# Nanobody mutations against Staphylococcus O-succinylbenzoic acid-CoA ligase

Target sequence: MVGENIYPYQIESIAKQYTTIEDALCIGIKDDVWGEVPCLYYVAQEEIQELDLKDYLEQHLAKYKVPKVYRRVQALPYTSTGKLQRNQFKS

Starting nanobody, numbered sequentially along its chain: EVQLVESGGGLVQAGGSLRLSCVASGISIEYAILAWYRQPPGNERDWVATIILDVTVYADSVKGRFTVSRDNAKNTLYLQMNSLEPEDTATYYCWDYQTGIWGQGTLVTVSS

Here is the predicted structure of the unmutated complex.
């Protein structure tokens, strides 16, 4: 995994356009077939059915960019400077 | 029911080390966003570190001395604390971003 990966920002941007999503964070995980696949964490007041969110994202993203993992969270971990605590990858 | 249970706290001399554990039940920690916080006596809770997948971020005050890790098979989050100083004295809590659940805390006392 290397530092500049525009796919996370694209996925996050499109996810935030879903009406009930307030914020989103996309992180890659290791995958035996693809090398790395996206995981989507999102902030919403209620859980979104995974199939609904996946179908939405498939309409706007190439198939390999569609996240395989979906997790609702109450908040995202921002730094003191207001940026997400997104690290340069590490294995 | 979701629970987080911290353990491993105790009395240690300055310069010493401790490893704290946070055992989760009712949730899987594999994809969780988890954090360590600490509350010094008479003060508010302070953020210590956050882990999401293989990404870890630390407060400046603990960088280089504390390390967070997790063991998915044991559903347990760890905080390895080295080079402890008296100002590290606090009750240490783990916290889950998904549920908003706090653990009950484990007290660490660092004596000079």
């Amino acid at each position: 995994m290397v530092g500049e990966n525009i796919y996370p920002y694209q996925i996050e941007s499109i996810a935030k356009q879903y009406t009930t999503i307030e914020d989103a964070l996309c992180i890659g995980i290791k995958d035996d077939v693809w090398g790395e696949v996206p995981c989507l964490y999102y902030v919403a007041q209620e859980e979104i059915q995974e199939l609904d969110l996946k179908d939405y994202l498939e309409q706007h993203l190439a198939k390999y960019k569609v996240p395989k993992v979906y997790r609702r969270v109450q908040a995202l971990p921002y730094t003191s400077t207001g940026k997400l605590q997104r690290n340069q990858f590490k294995s | 029911e979701v629970q987080l249970v911290e353990s491993g706290g105790g009395l240690v001399q300055a310069g010493g080390s401790l490893r704290l554990s946070c055992v989760a039940s009712g949730i899987s920690i594999e994809y969780a966003i988890l954090a360590w916080y600490r509350q010094p006596p008479g003060n508010e809770r302070d953020w210590v570190a956050t882990i999401i997948l293989d990404v870890t971020v630390y407060a400046d005050s603990v960088k280089g001395r504390f390390t967070v890790s997790r063991d998915n098979a044991k559903n347990t989050l760890y905080l390895q604390m080295n080079s402890l100083e008296p100002e590290d004295t606090a009750t240490y809590y783990c916290w889950d971003y998904q549920t908003g659940i706090w653990g009950q805390g484990t007290l660490v006392t660092v004596s000079s």

All structures and effects described here are model predictions, with no experimental test behind them.

## Y31M and T50Y

In the starting template, CDR1 Tyr31 touched the target's Val69 and made a backbone hydrogen bond with its Tyr41, while CDR2 Thr50 rested on target Pro77. The variant was a far poorer predicted binder, with no reliable placement. Losing the ring at 31 or crowding position 50 could each have been responsible.

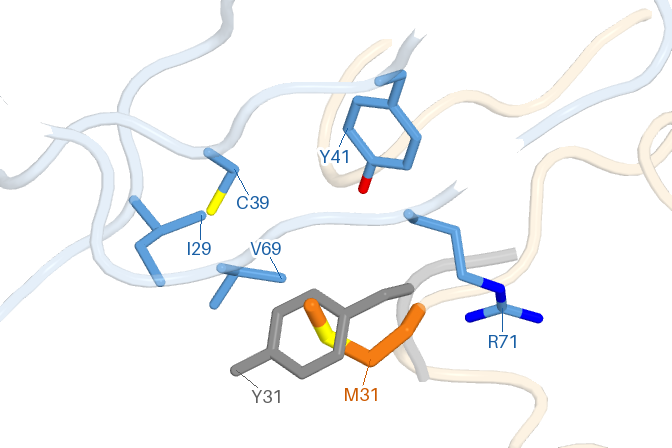
Y31M overlaid on the template's pose near target Tyr41 and Val69, with old side chains gray, new ones orange and target residues blue. Throughout, dashed lines are the polar contacts of just the one model drawn; the description keeps to bonds found in a majority of the models.

## S28T and A32S

Neither Ser28 nor Ala32, both in CDR1, touched the target consistently. The predicted effect was neutral, and the template stayed. Their replacements also made no lasting contact, suggesting tolerance for small changes here.

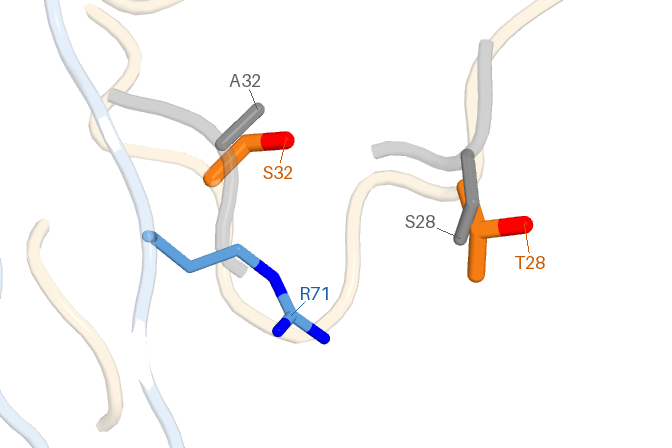
S28T and A32S, with target Arg71.

## V55L and G100A

CDR2 Val55 grazed the target's Gln85 and Arg86, and CDR3 Gly100 its Gln74. This variant was a better predicted binder and became the template. Leu55 packed against target Ile27, Phe89 and Ser91, while Ala100 still only brushed Gln74. Leucine's longer reach into a largely hydrophobic patch was the likelier cause, though it was not tested alone.

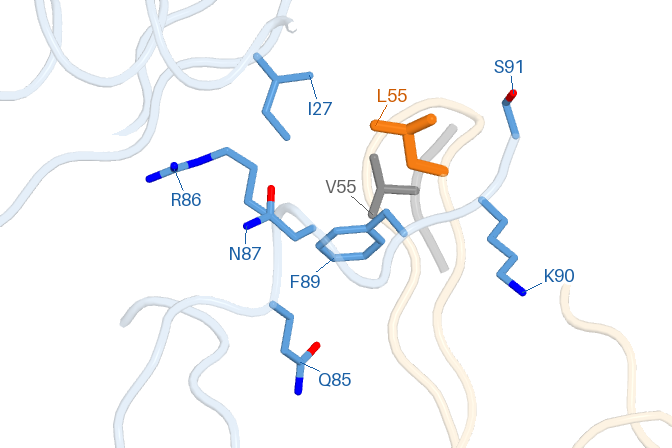
V55L, with target Ile27, Phe89 and Ser91.

## V57I and Y97R

CDR2 Val57 lay against the target's Gln85, Gln88 and Phe89. CDR3 Tyr97 covered target Ala75, Leu76 and Pro77 and shared a backbone hydrogen bond with Gln74. The predicted effect was strongly negative, leaving the binding position uncertain. Charged arginine was probably ill suited to that nonpolar surface, although Ile57 may have contributed.

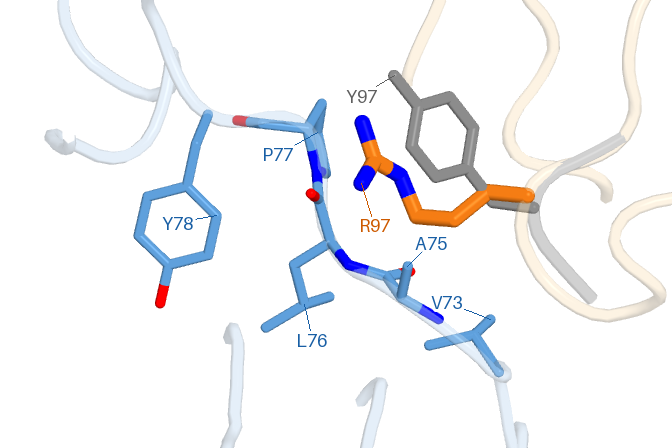
Y97R overlaid on the template's pose, with target Ala75, Leu76 and Pro77.

## V57N and Y97F

The same residues changed again, Val57 beside target Gln85 and Tyr97 over target Pro77. The result was a better predicted binder and the new template. Phe97 kept tyrosine's contacts, so the hydroxyl seemed dispensable. Asn57 touched only Gln85, a plausible partner for its amide, while binder Leu55 picked up target Asn87. The contacts did not clearly explain the gain.

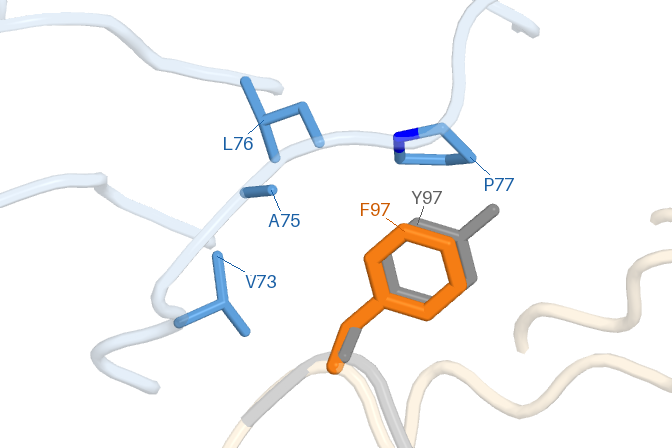
Y97F, with target Val73, Ala75, Leu76 and Pro77.

## I33A and N57K

CDR1 Ile33 packed on the target's Tyr41 and Pro77, and Asn57 on its Gln85. The predicted effect was sharply negative, and no dependable complex emerged. Alanine may have left a hydrophobic gap, or lysine may have been too long and charged for its site.

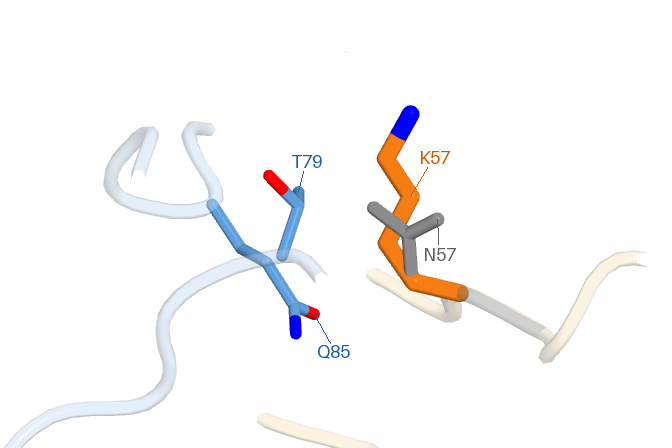
N57K overlaid on the template's pose, with target Thr79 and Gln85.

## D54G, L55V, N57V and A100G

CDR2 Asp54 skimmed target Phe89, and Leu55 now lay on target Arg86 and Asn87. Asn57 and Ala100 met the target's Gln85 and Gln74, respectively. This was a much poorer predicted binder. Gly54 made no stable contact, Val55 touched Phe89, Val57 kept Gln85, and Gly100 only grazed Gln74. Undoing earlier mutations probably cost packing, and glycine may have loosened CDR2.

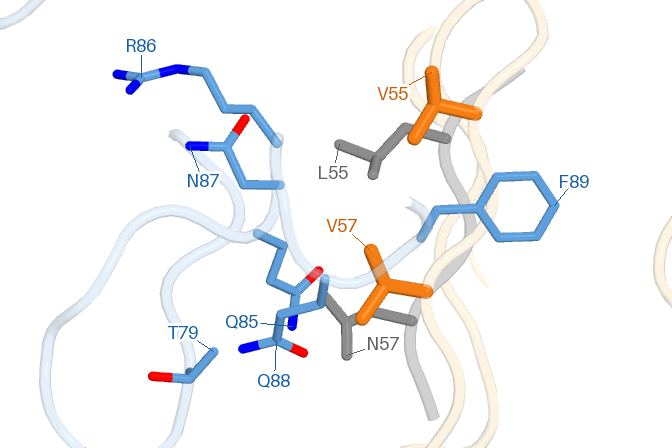
L55V and N57V, with target Gln85, Arg86, Asn87 and Phe89.

## Y31F and L53V

Tyr31 packed on the target's Ile29, Val69 and Arg71, and CDR2 Leu53 on its Ile27 and Ile29. Predicted binding was essentially unchanged, so the template stood. Both replacements preserved those contacts, and the backbone bond to target Tyr41 survived. Apparently neither the hydroxyl at 31 nor leucine's length at 53 was needed.

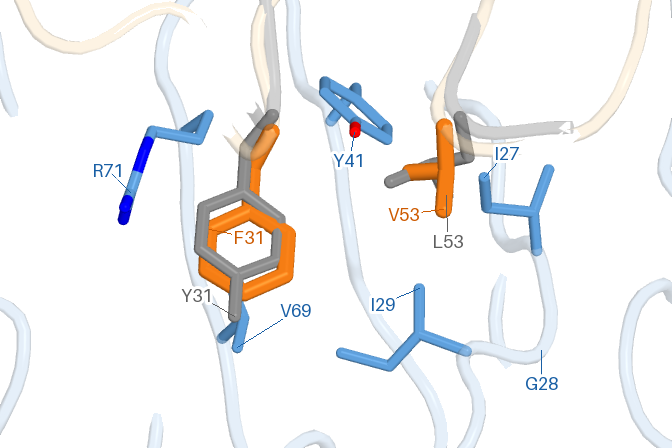
Y31F and L53V, with target Ile27, Ile29, Tyr41 and Val69.

## D54G and T99R

Asp54 had only marginal contact with target Phe89, while CDR3 Thr99 made a backbone hydrogen bond with target Gln74. The predicted effect was negative. Arg99 lost that bond, Gly54 had no consistent partner, and binder Tyr31 slipped off target Ile29. Both variants carrying Gly54 had fared worse, hinting that Asp54 supported the loop's shape.

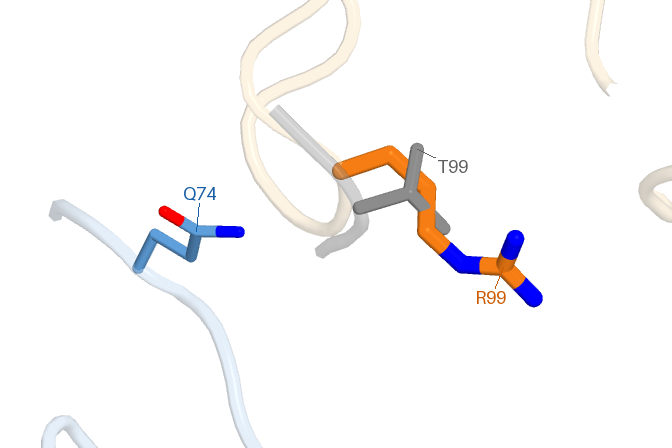
T99R, with target Gln74.

## T50D and N57A

Thr50 sat against the target's Pro77 and Asn57 against its Gln85. The variant was a far poorer predicted binder and could not be placed with confidence. Burying a carboxylate beside proline would be costly, though losing the amide at 57 could also have mattered.

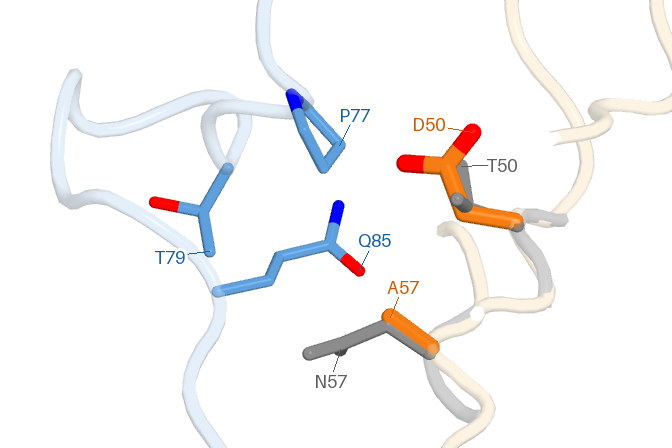
T50D and N57A overlaid on the template's pose, with target Pro77, Thr79 and Gln85.

## N57S and F97Y

Asn57 contacted target Gln85, and Phe97 covered target Ala75 through Pro77. Together the mutations gave a poorer predicted binder. Tyr97 reproduced phenylalanine's contacts, whereas Ser57 merely brushed the target's Gln85, Gln88 and Phe89. Serine's shorter reach seemed the more likely culprit.

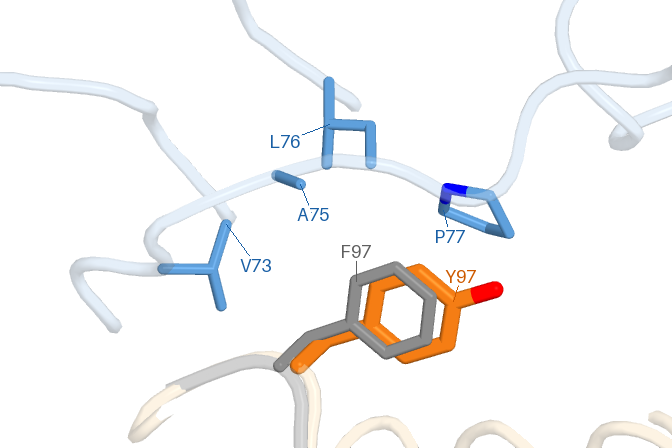
F97Y, with target Ala75, Leu76 and Pro77.

## Y31Q, I33L, Q98V and A100T

Tyr31 and Ile33 covered a target surface including Ile29, Tyr41, Val69 and Pro77. In CDR3, Gln98 skimmed target Arg71 through Gln74, and Ala100 touched Gln74. The predicted effect was heavily negative, with no trustworthy binding arrangement. As with Y31M, the ring at 31 was gone, a plausible cause that the accompanying mutations left unproven.

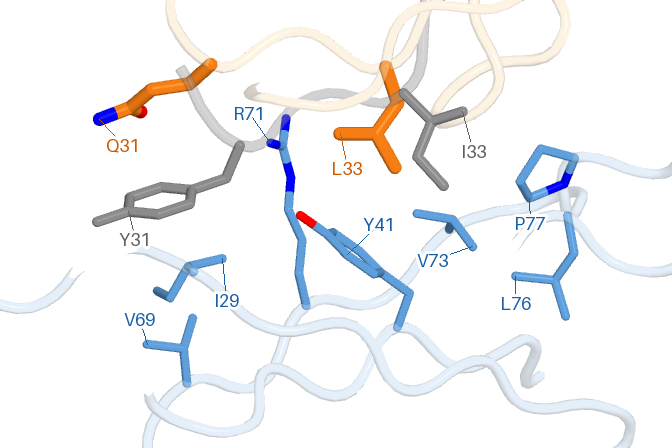
Y31Q and I33L, with target Ile29, Tyr41, Val69 and Pro77.

## L53F and F97E

Leu53 touched the target's Ile27 and Ile29, while Phe97 lay across its Ala75, Leu76 and Pro77. This variant was a much poorer predicted binder, and its position was unresolved. Like arginine, glutamate probably put charge where a ring was preferred, and Phe53 may also have been too bulky.

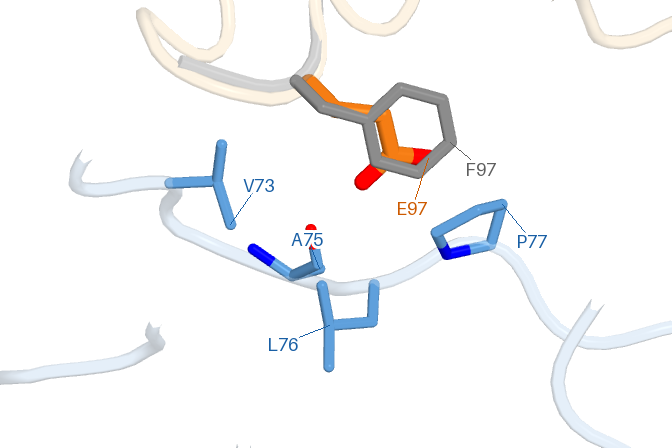
F97E overlaid on the template's pose, with target Ala75, Leu76 and Pro77.

## E30R, L34F, L53G and Q98A

CDR1 Glu30 and Leu34 had no regular target partners. Leu53 packed on target Ile27 and Ile29, and Gln98 grazed target Arg71 through Gln74. The predicted effect was positive, and this variant became the template.

Arg30 approached the target's Asp31, Phe34 made no stable contact, and Gly53 and Ala98 touched only lightly. Binder Tyr31 gained target Cys39, although Thr99 lost its bond to target Gln74. Reversing the charge near an aspartate may have helped, but no mutation could be credited individually.

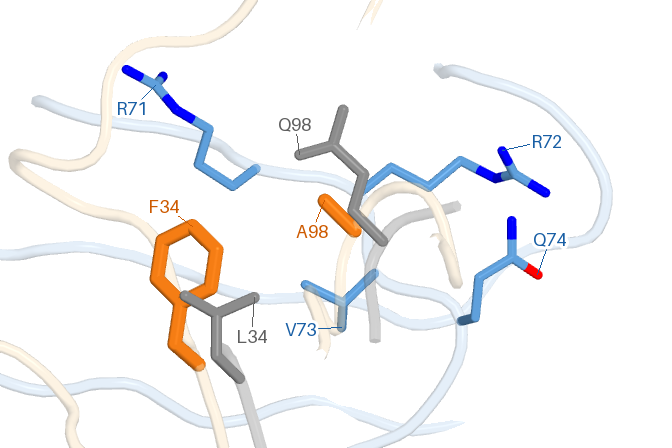
Q98A and L34F, with target Arg71, Arg72, Val73 and Gln74.

## Y58S and F97Y

CDR2 Tyr58 had no persistent target contact, while Phe97 packed on target Val73 and Ala75 through Pro77. The variant was a better predicted binder and replaced the template. Ser58 also stayed clear, and Tyr97 kept the ring's contacts except Val73. Binder Trp47, Thr50 and Ile52 gained target Gln85, Phe89 and Ile29, respectively. Since F97Y had also appeared in a poorer variant, Ser58 may have helped indirectly by letting CDR2 resettle.

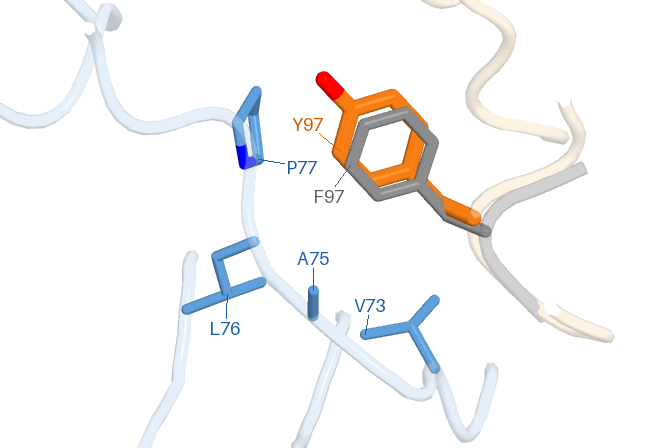
F97Y, with target Val73, Ala75, Leu76 and Pro77.

## L55F and T56S

Leu55 packed against the target's Ile27, Phe89 and Ser91, and neighboring Thr56 shared a backbone hydrogen bond with target Lys90. The predicted effect was negative, so the template was retained. Phe55 traded Ser91 for Asn87, Ser56 lost the bond, and binder Thr50 and Ile52 shed packing. The larger ring or the loss of threonine's branching may have displaced the loop.

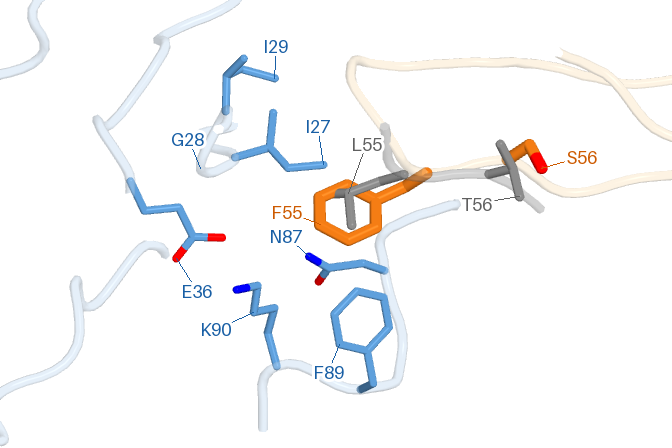
L55F and T56S, with target Ile27, Asn87, Phe89 and Lys90.

## What the predictions favored

The best design carried E30R, L34F, L53G, V55L, V57N, Y58S, Q98A and G100A. It was a far better predicted binder than the starting nanobody, with a confidently modelled interface.

Final sequence: EVQLVESGGGLVQAGGSLRLSCVASGISIRYAIFAWYRQPPGNERDWVATIIGDLTNSADSVKGRFTVSRDNAKNTLYLQMNSLEPEDTATYYCWDYATAIWGQGTLVTVSS

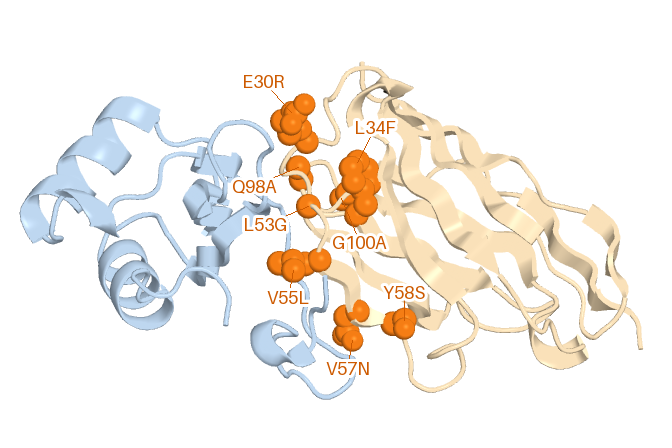
The whole final complex, with the target pale blue, the nanobody pale orange and side chains that differ from the start as orange spheres.

The predictions favored aromatic rings at binder positions 31 and 97, with either tyrosine or phenylalanine tolerated. The first covered target Ile29, Val37, Cys39 and Val69, and the second Ala75 through Pro77, backed by backbone bonds to Tyr41 and Gln74, respectively. Binder Ile33, Thr50, Ile52 and Leu55 supplied compact packing across target Ile27, Ile29, Tyr41 and Phe89.

Polar partners completed the modelled interface: binder Arg30 formed a salt bridge with target Asp31, Asn57 hydrogen-bonded to target Gln85, and Thr56 paired its backbone with that of target Lys90. Small residues sufficed at 53, 58 and 98.

Although mutations always came in combination, the predictions argued against losing either ring, placing charge at 50, 57 or 97, adding aromatic bulk at 50, 53 or 55, and putting glycine at 54.